# Shaping a nanobody against a putative pterin-4-alpha-carbinolamine dehydratase

The target is a putative pterin-4-alpha-carbinolamine dehydratase. The site spans the end of a helix, neighboring strands and their loops.

Target sequence: MPRLSEAEIAEQLAQRPDWSLENNEIVRTFRLANFPAAIAFVTHVAFLAEAAGHHPDIDIRYNRVRLALTTHDAGGLTEKDFALAAAIDEIMG

Starting nanobody: QVQLVESGGGLVQAEGSLRLSCLVSGDYEDDDPKGWYRQAPGKQREFVARIITDSNILYADSVRGRFTISKDNSKKTLYLQMGSLQPEDTAVYYCRLTAFRVYWGQGTQVTVSS

Structure prediction before any mutation:
Amino acid sequence: MPRLSEAEIAEQLAQRPDWSLENNEIVRTFRLANFPAAIAFVTHVAFLAEAAGHHPDIDIRYNRVRLALTTHDAGGLTEKDFALAAAIDEIMG
Amino acid sequence: QVQLVESGGGLVQAEGSLRLSCLVSGDYEDDDPKGWYRQAPGKQREFVARIITDSNILYADSVRGRFTISKDNSKKTLYLQMGSLQPEDTAVYYCRLTAFRVYWGQGTQVTVSS
């Protein structure tokens, strides 16, 4: 999977503007109603990630879930990162 | 619950400027992503700009260098300073906030005449 150029990344982020570029990763923090909702959300993300064969870094702080995506083998961001980000956004509707 | 109320739209001549405001109320946090979208007649709603923090801002290519997004947390207000306006900027501009869910304002009309 080829690494995206800066222009391609900007185009993808414009379509997913709740995500931001941080240190060669795309990152979004989700705020859920409470801790059980955060765990349920993470569980849903886990199923999506496993099905895609691509997994985010996940940091859970009470009702906040920080997801970070990058493609280590490519040394940066690829279509896989944005495809999974899009699927994750669909959980929230 | 979050409510968003846009203001500042109107009729302006090409090369002119406008400042849009969006008053935010309800259960949100200062760093919840906030942004502006626009929809021209017969077109899909498109991204304009988004701010998370003062150092985390994203612009659509079509407005970069002409528009500036900012916020004033103490006034609970999101701004869009629009400069060098052109007829293709004519649209209804919507304020958007992402918290527990996505919230939209009702929009404010911006019309740029040649």
């Amino acid at each position: 999977m080829p690494r995206l150029s800066e222009a391609e990344i900007a185009e993808q982020l414009a379509q997913r503007p709740d995500w931001s570029l941080e240190n060669n990763e795309i990152v979004r923090t989700f705020r859920l109603a409470n801790f059980p909702a955060a765990i349920a959300f993470v569980t849903h993300v886990a199923f999506l990630a496993e099905a895609a064969g691509h997994h985010p870094d996940i940091d859970i702080r009470y009702n906040r879930v920080r997801l970070a995506l990058t493609t280590h083998d490519a040394g940066g961001l690829t279509e896989k990162d944005f495809a999974l980000a899009a699927a994750i956004d669909e959980i929230m509707g | 619950q979050v409510q968003l109320v846009e203001s500042g739209g109107g009729l302006v001549q090409a090369e002119g400027s406008l400042r849009l405001s969006c008053l935010v109320s309800g259960d949100y946090e200062d760093d919840d992503p906030k942004g502006w979208y626009r929809q021209a007649p017969g077109k899909q709603r498109e991204f304009v700009a988004r701010i998370i923090t003062d150092s985390n801002i994203l612009y659509a290519d079509s407005v970069r260098g002409r528009f500036t997004i900012s916020k004033d947390n103490s006034k609970k207000t999101l701004y869009l300073q629009m400069g060098s306006l052109q007829p293709e900027d004519t649209a209804v501009y919507y304020c958007r906030l992402t918290a527990f869910r996505v919230y939209w304002g009702q929009g404010t009309q911006v019309t740029v005449s040649s």

Numbering runs sequentially along each chain, without an antibody scheme. All structures and outcomes are computed predictions of the interface, untested by experiment. Each trial changes the parent, the best nanobody so far, mostly in its binding loops, CDR1 to CDR3.

## Trial 1

What follows from Asp32 to Glu, Leu58 to Val, Ala99 to Glu and Phe100 to Lys? Asp32 forms a salt bridge with target Arg31, which Ala99 grazes. Leu58 rests on target Leu13 and Pro17, and Phe100 on target Arg31, Leu32 and Ala33.

The variant ranks far worse. It has no reliable pose, and no single change can be blamed.

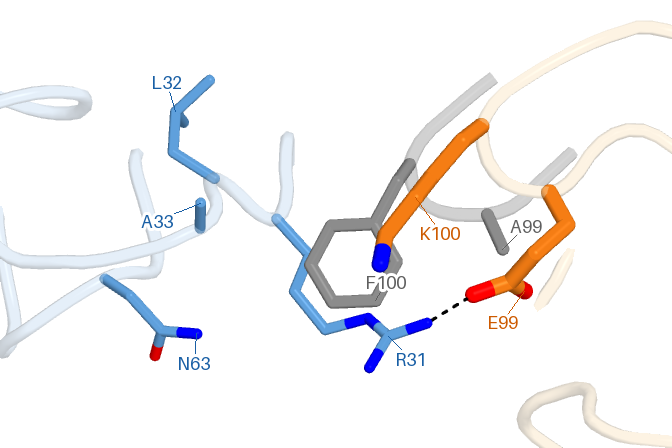
Phe100 to Lys and Ala99 to Glu near target Arg31, Leu32 and Ala33, with old side chains gray, new ones orange and target residues blue. The close-ups each come from a single predicted structure, whose polar contacts are dashed; the text counts only contacts that most of the models share.

## Trial 2

How do Thr98 to Asp and Phe100 to His fare in CDR3? Thr98 hydrogen-bonds to target Asp18, while Phe100 covers target Arg31 through Ala33.

Predicted affinity falls steeply, and the binder cannot be placed with confidence. Repulsion between the new aspartate and target Asp18 is plausible, though the histidine may contribute.

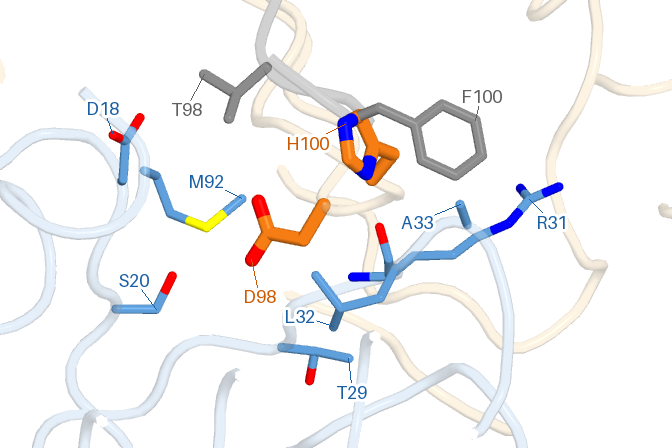
Phe100 to His and Thr98 to Asp near target Asp18, Arg31 and Leu32.

## Trial 3

What do Asp27 to Glu in CDR1 and Asn56 to Glu in CDR2 do? Asp27 brushes target Arg31, and Asn56 brushes target Ser20 and Glu22.

The pair underperforms in silico. Glu27 has no lasting contact, while Glu56 hydrogen-bonds to target Ser20 but approaches target Glu22, which may repel it. Binder Pro33 gains packing on target Asp18, and Leu58 leaves target Pro17.

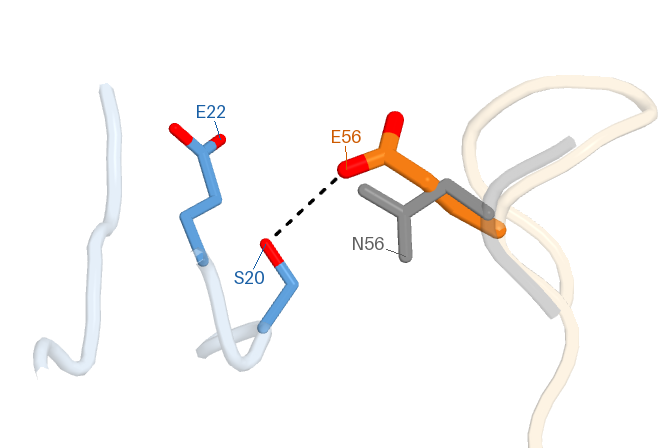
Asn56 to Glu beside target Ser20 and Glu22.

## Trial 4

Where do Asn56 to Asp and Phe100 to Gln lead? Asn56 skims target Ser20 and Glu22, and Phe100 lies against target Arg31 through Ala33.

This design ranks better and becomes the parent. Asp56 grazes target Ser20, Gln100 only skims the ring's former partners and target Met92, and Leu58 leaves target Pro17. These lighter contacts do not explain the gain, though aspartate, shorter than glutamate, may stay clear of target Glu22.

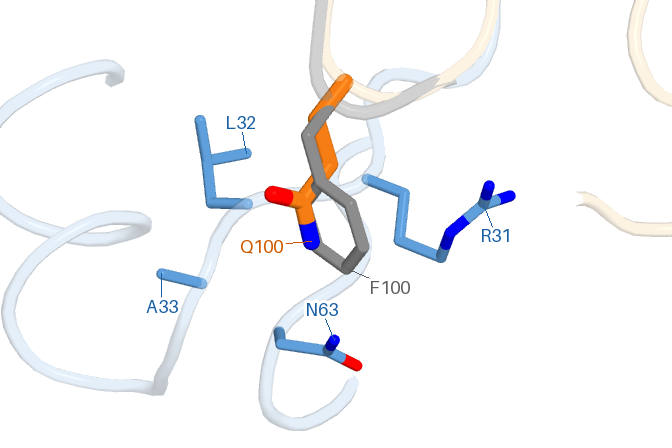
Phe100 to Gln beside target Arg31, Leu32 and Ala33.

## Trial 5

What happens with Thr98 to Leu and Gln100 to Phe? Thr98 hydrogen-bonds to target Asp18, and Gln100 lightly touches the stretch around target Leu32.

The variant comes out behind in the prediction. Phe100 regains its packing, Leu58 returns to target Pro17, and Arg50 bonds to target Ser20. Leu98, however, presses on target Asp18 without a hydrogen bond, and may shield that charge from water.

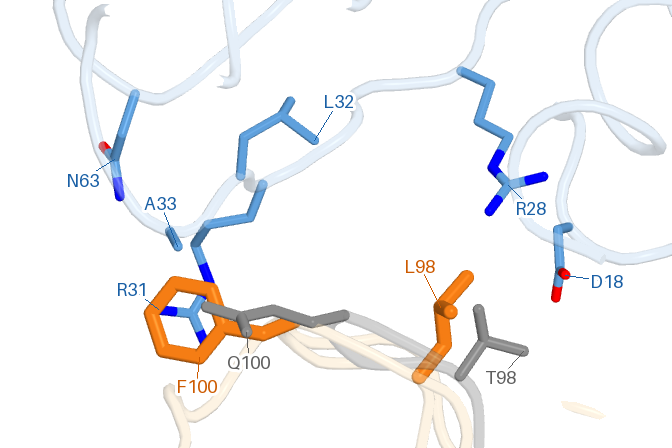
Gln100 to Phe and Thr98 to Leu near target Asp18, Arg31 and Leu32.

## Trial 6

How do Pro33 to Ile in CDR1 and Thr98 to Ala in CDR3 compare with the parent? Both old residues lean on target Asp18, and Thr98 also hydrogen-bonds to it.

Predicted affinity rises, and both changes are kept. Ile33 rests against target Asp18 while Ala98 hardly reaches it, so the threonine's hydrogen bond is dispensable here. Binder Asp31, Arg50 and Leu58 gain contacts with target Arg64, Ser20 and Pro17 respectively, while framework Phe47 leaves target Ala14. The pair may let the loops settle differently.

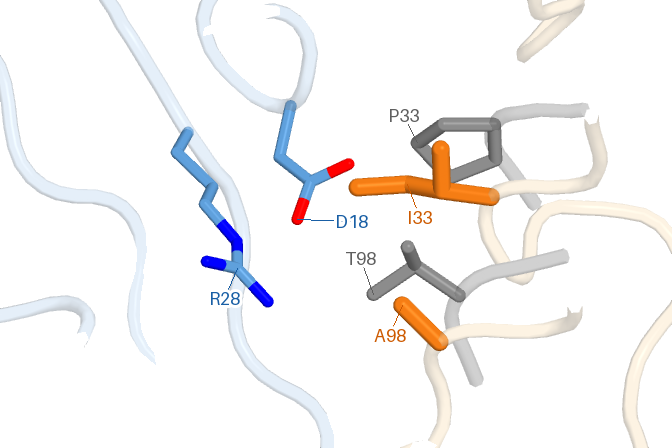
Thr98 to Ala and Pro33 to Ile near target Asp18 and Arg28.

## Trial 7

What comes of Tyr28 to Arg in CDR1 and Ala99 to Gln in CDR3? Both old residues graze target Arg31, and Ala99 also grazes target Met92.

The ranking is about level, so the parent stays. Gln99 makes a backbone hydrogen bond to target Arg28 and lies against target Arg31. Binder Asp27 gains bonds to that same Arg31, and Gln100 meets target Phe30, yet the extra contacts bring no clear advantage.

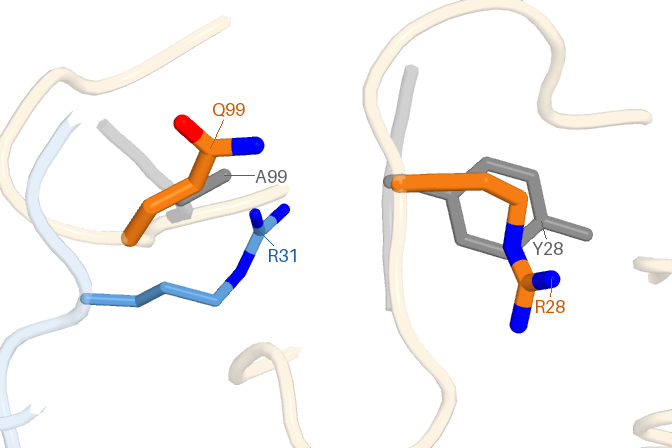
Ala99 to Gln and Tyr28 to Arg around target Arg31.

## Trial 8

How does the design respond to Gln100 to Ser and Arg101 to Leu? In this parent, Gln100 sits against target Leu32 and Ala33, and Arg101 brushes target Met92.

Predicted affinity holds roughly steady, and neither change is kept. Ser100 pairs backbone to backbone with target Arg31 and touches target Leu32, while Leu101 has no stable partner. Gains and losses may cancel.

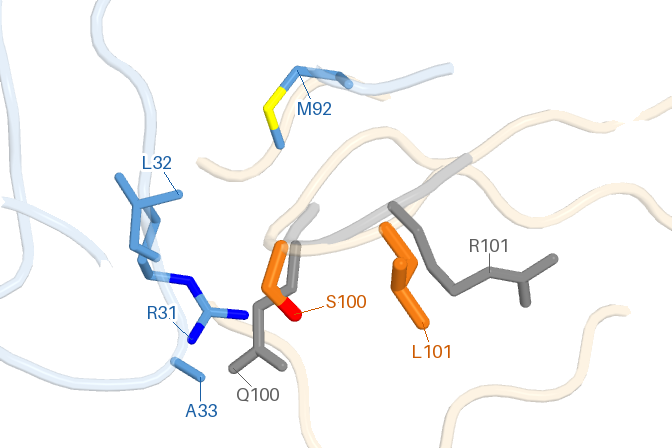
Gln100 to Ser and Arg101 to Leu near target Arg31, Leu32 and Met92.

## Trial 9

What is the effect of Tyr28 to Lys and Ile33 to Leu? Tyr28 skims target Arg31, and Ile33 leans on target Asp18.

The variant ranks worse. Both new residues keep the old contacts, so these offer no explanation. The added positive charge or leucine's different branching could be responsible.

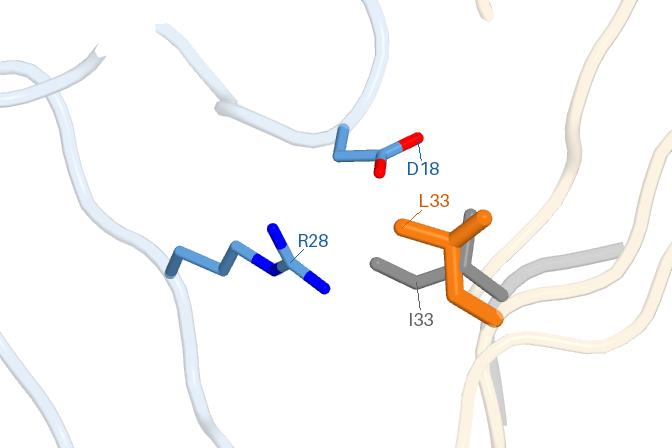
Ile33 to Leu beside target Asp18 and Arg28.

## Trial 10

How do Asp27 to Tyr, Asp32 to Lys, Arg96 to Asn and Gln100 to Trp fare? Asp27 grazes target Arg31, Asp32 and Arg96 form salt bridges with target Arg31 and Asp18 respectively, and Gln100 meets target Leu32 and Ala33.

The design comes out far behind in the prediction, without a dependable pose. Losing both charge pairs is a likely cause, though the bulky new rings may also matter.

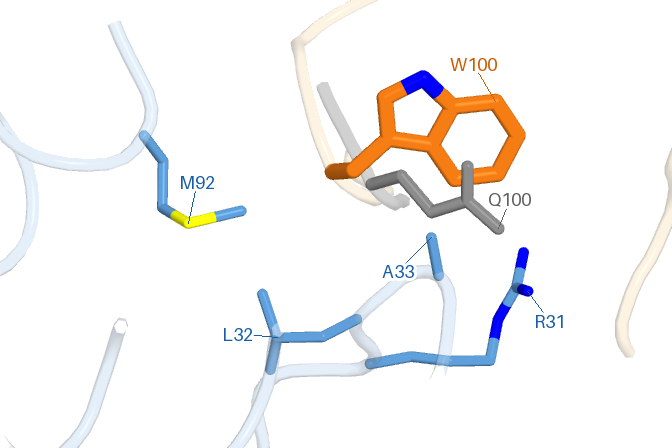
Gln100 to Trp, laid onto the parent's pose, near target Arg31, Leu32 and Ala33.

## Trial 11

What follows from Tyr28 to Ala and Arg96 to Leu? Tyr28 scarcely reaches target Arg31, and Arg96 in CDR3 pairs with target Asp18.

Predicted affinity falls sharply, and no trustworthy pose emerges. Leucine cannot balance the aspartate's charge, which probably matters, although Tyr28 could also support its own loop.

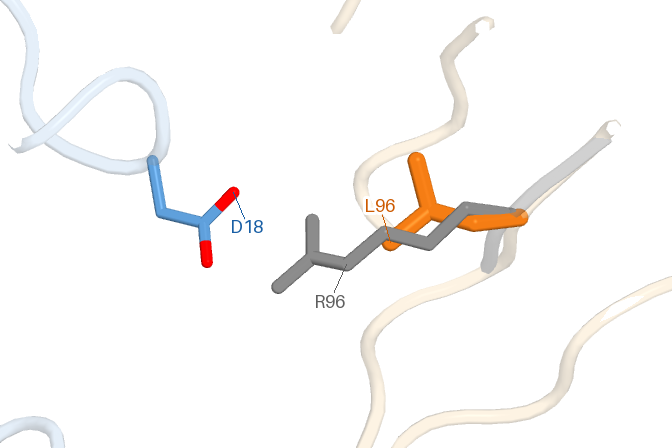
Arg96 to Leu, laid onto the parent's pose, beside target Asp18.

## Trial 12

Where do Asp27 to Tyr, Asp31 to Tyr, Ile33 to Met and Leu58 to Ile lead? In order, the old residues brush target Arg31, form a salt bridge with target Arg64, and rest on target Asp18 and Pro17.

This variant ranks far worse, and its placement is uncertain. Removing two CDR1 acids may weaken the predicted attraction to the target's arginines, but no change is isolated.

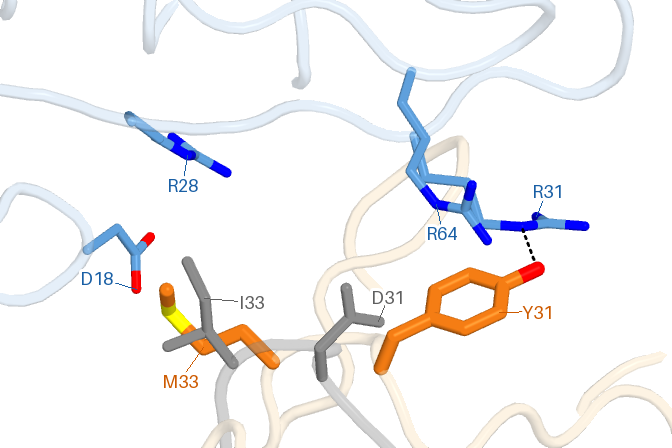
Asp31 to Tyr and Ile33 to Met near target Asp18, Arg31 and Arg64.

## Trial 13

What happens when Ile33 to Pro and Gln100 to Phe restore two starting residues? Ile33 touches target Asp18, and Gln100 touches target Leu32 and Ala33.

The pair underperforms heavily in silico. Pro33 still meets target Asp18, Phe100 covers target Arg31 and Leu32, and Phe47 regains target Ala14. However, Asp31 loses its salt bridge to target Arg64, and Arg50 its bond to target Ser20. This reverses part of trial 6, suggesting that position 33 influences how the binder sits.

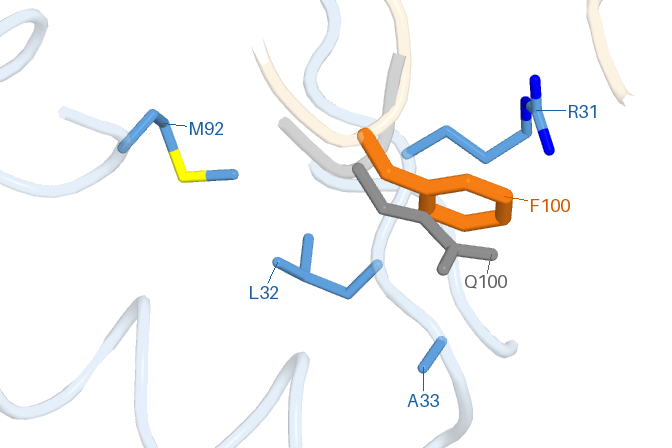
Gln100 to Phe near target Arg31, Leu32 and Ala33.

## Trial 14

What do Asp27 to Leu and Glu29 to Trp do in CDR1? Asp27 grazes target Arg31, and Glu29 lies against it.

The result ranks far worse. Neither new residue keeps a steady hold on the target, probably because hydrophobic side chains suit this positively charged patch poorly.

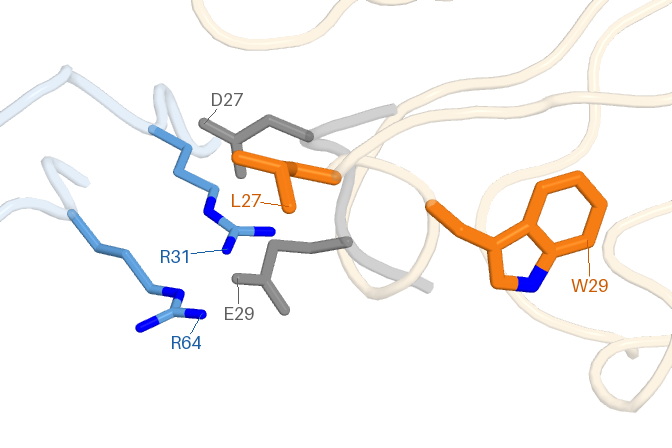
Glu29 to Trp and Asp27 to Leu near target Arg31 and Arg64.

## Trial 15

How do Tyr28 to Arg, Lys34 to Met, Ala99 to Gln and Gln100 to Ser fare? Tyr28 and Ala99 skim target Arg31, Lys34 has no lasting target contact, and Gln100 rests on target Leu32 and Ala33.

The combination outperforms the parent in silico and replaces it. Gln99 and Asp27 make the contacts seen in trial 7, while Ser100 hydrogen-bonds to the backbone of target Arg31 and meets target Met92. Binder Arg28 only grazes the target, and Met34 has no steady contact. Three of these changes appear in level trials, so the gain may come from combining them, from keeping Arg101 beside Ser100, or indirectly from Met34.

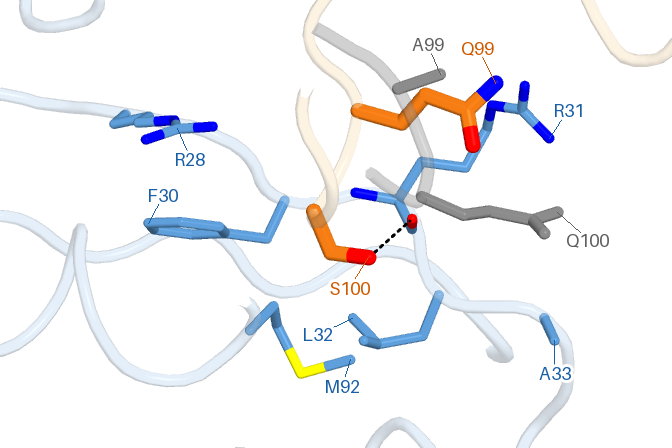
Gln100 to Ser and Ala99 to Gln near target Arg28, Arg31 and Met92.

## Trial 16

What comes of Asp32 to Leu and Arg96 to Gly? The old residues form salt bridges with target Arg31 and Asp18 respectively.

Predicted affinity falls a long way, leaving no credible pose. Neither replacement is charged, which again suggests that one or both bridges anchor the binder.

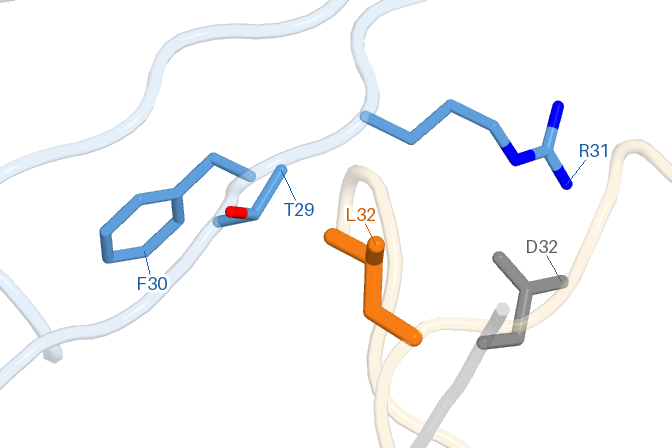
Asp32 to Leu, laid onto the parent's pose, near target Thr29, Phe30 and Arg31.

## Trial 17

What is the effect of Asp32 to Glu and Gln99 to Met? Asp32 pairs with target Arg31, while Gln99 lies against that arginine and makes a backbone hydrogen bond to target Arg28.

The variant comes out far behind in the prediction. Glu32 keeps the salt bridge, but Met99 only brushes the target. Asp27 and Ser100 each lose a hydrogen bond to target Arg31, and Ser100 leaves target Met92. Either change may disturb the fit around this arginine.

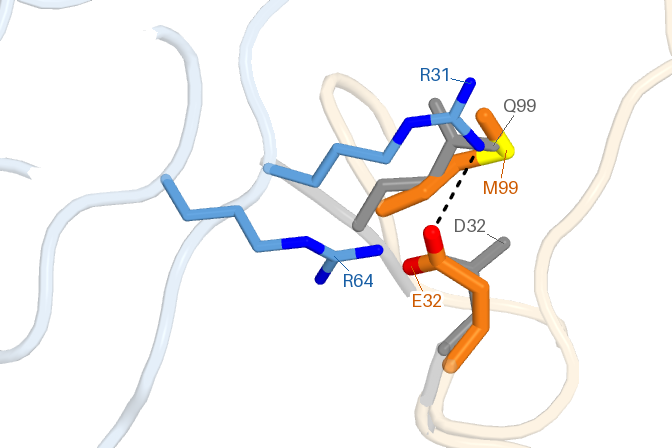
Gln99 to Met and Asp32 to Glu near target Arg31 and Arg64.

## Trial 18

Where do Asp32 to Ser, Arg50 to Trp, Asp56 to Glu and Ser100 to Glu lead? Asp32 and Ser100 hold target Arg31. In CDR2, Arg50 hydrogen-bonds to the backbone of target Pro17 and Trp19, and both it and Asp56 bond to target Ser20.

The design ranks far worse and adopts a different pose. Trp50 now lies on target Leu4, Gln12 and Glu79, and Glu56 on target Ala52. Losing several polar anchors together probably displaces the binder.

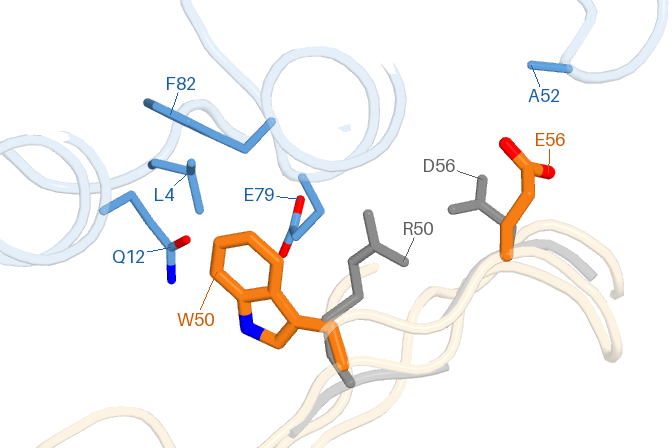
Arg50 to Trp and Asp56 to Glu, with the parent laid onto the new pose, near target Leu4, Gln12, Ala52 and Glu79.

## What the predictions favor

The best design comes from trial 15 and ranks far better than the start. It carries Tyr28 to Arg, Pro33 to Ile, Lys34 to Met, Asn56 to Asp, Thr98 to Ala, Ala99 to Gln and Phe100 to Ser.

Final sequence: QVQLVESGGGLVQAEGSLRLSCLVSGDREDDDIMGWYRQAPGKQREFVARIITDSDILYADSVRGRFTISKDNSKKTLYLQMGSLQPEDTAVYYCRLAQSRVYWGQGTQVTVSS

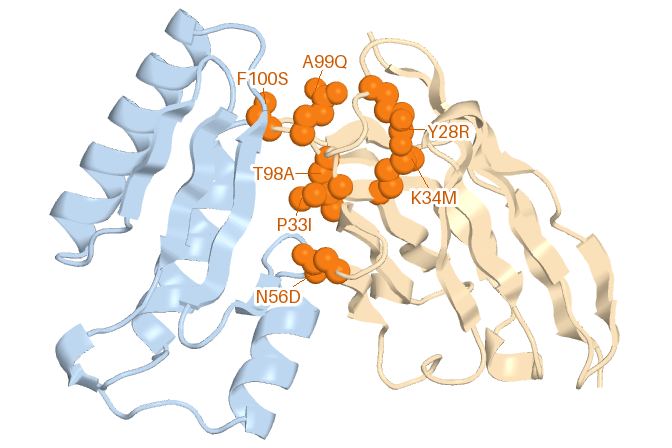
The final complex, with the target pale blue, the binder pale orange and side chains that differ from the start as orange spheres.

In this confidently modelled interface, the predictions favor an acidic CDR1, with Asp27, Glu29, Asp31 and Asp32 facing the patch formed by target Arg31 and Arg64. Around target Asp18, they favor a positive Arg96, with branched Ile33 and small Ala98. Binder Phe47, Arg50 and Leu58 cover target Pro17, while Arg50 and Asp56 supply hydrogen bonds nearby. In CDR3, polar Gln99 and Ser100 engage target Arg28 and Arg31, and Arg101 reaches target Met92.

The predictions disfavor designs that strip the CDR1 acids, replace Arg96 or Arg50, put aspartate or leucine at 98, or return phenylalanine to 100. Because the changes come in groups, these preferences are inferences. Even similar side chains deserve caution at binder positions 32 and 33, where shape appears to matter alongside chemistry.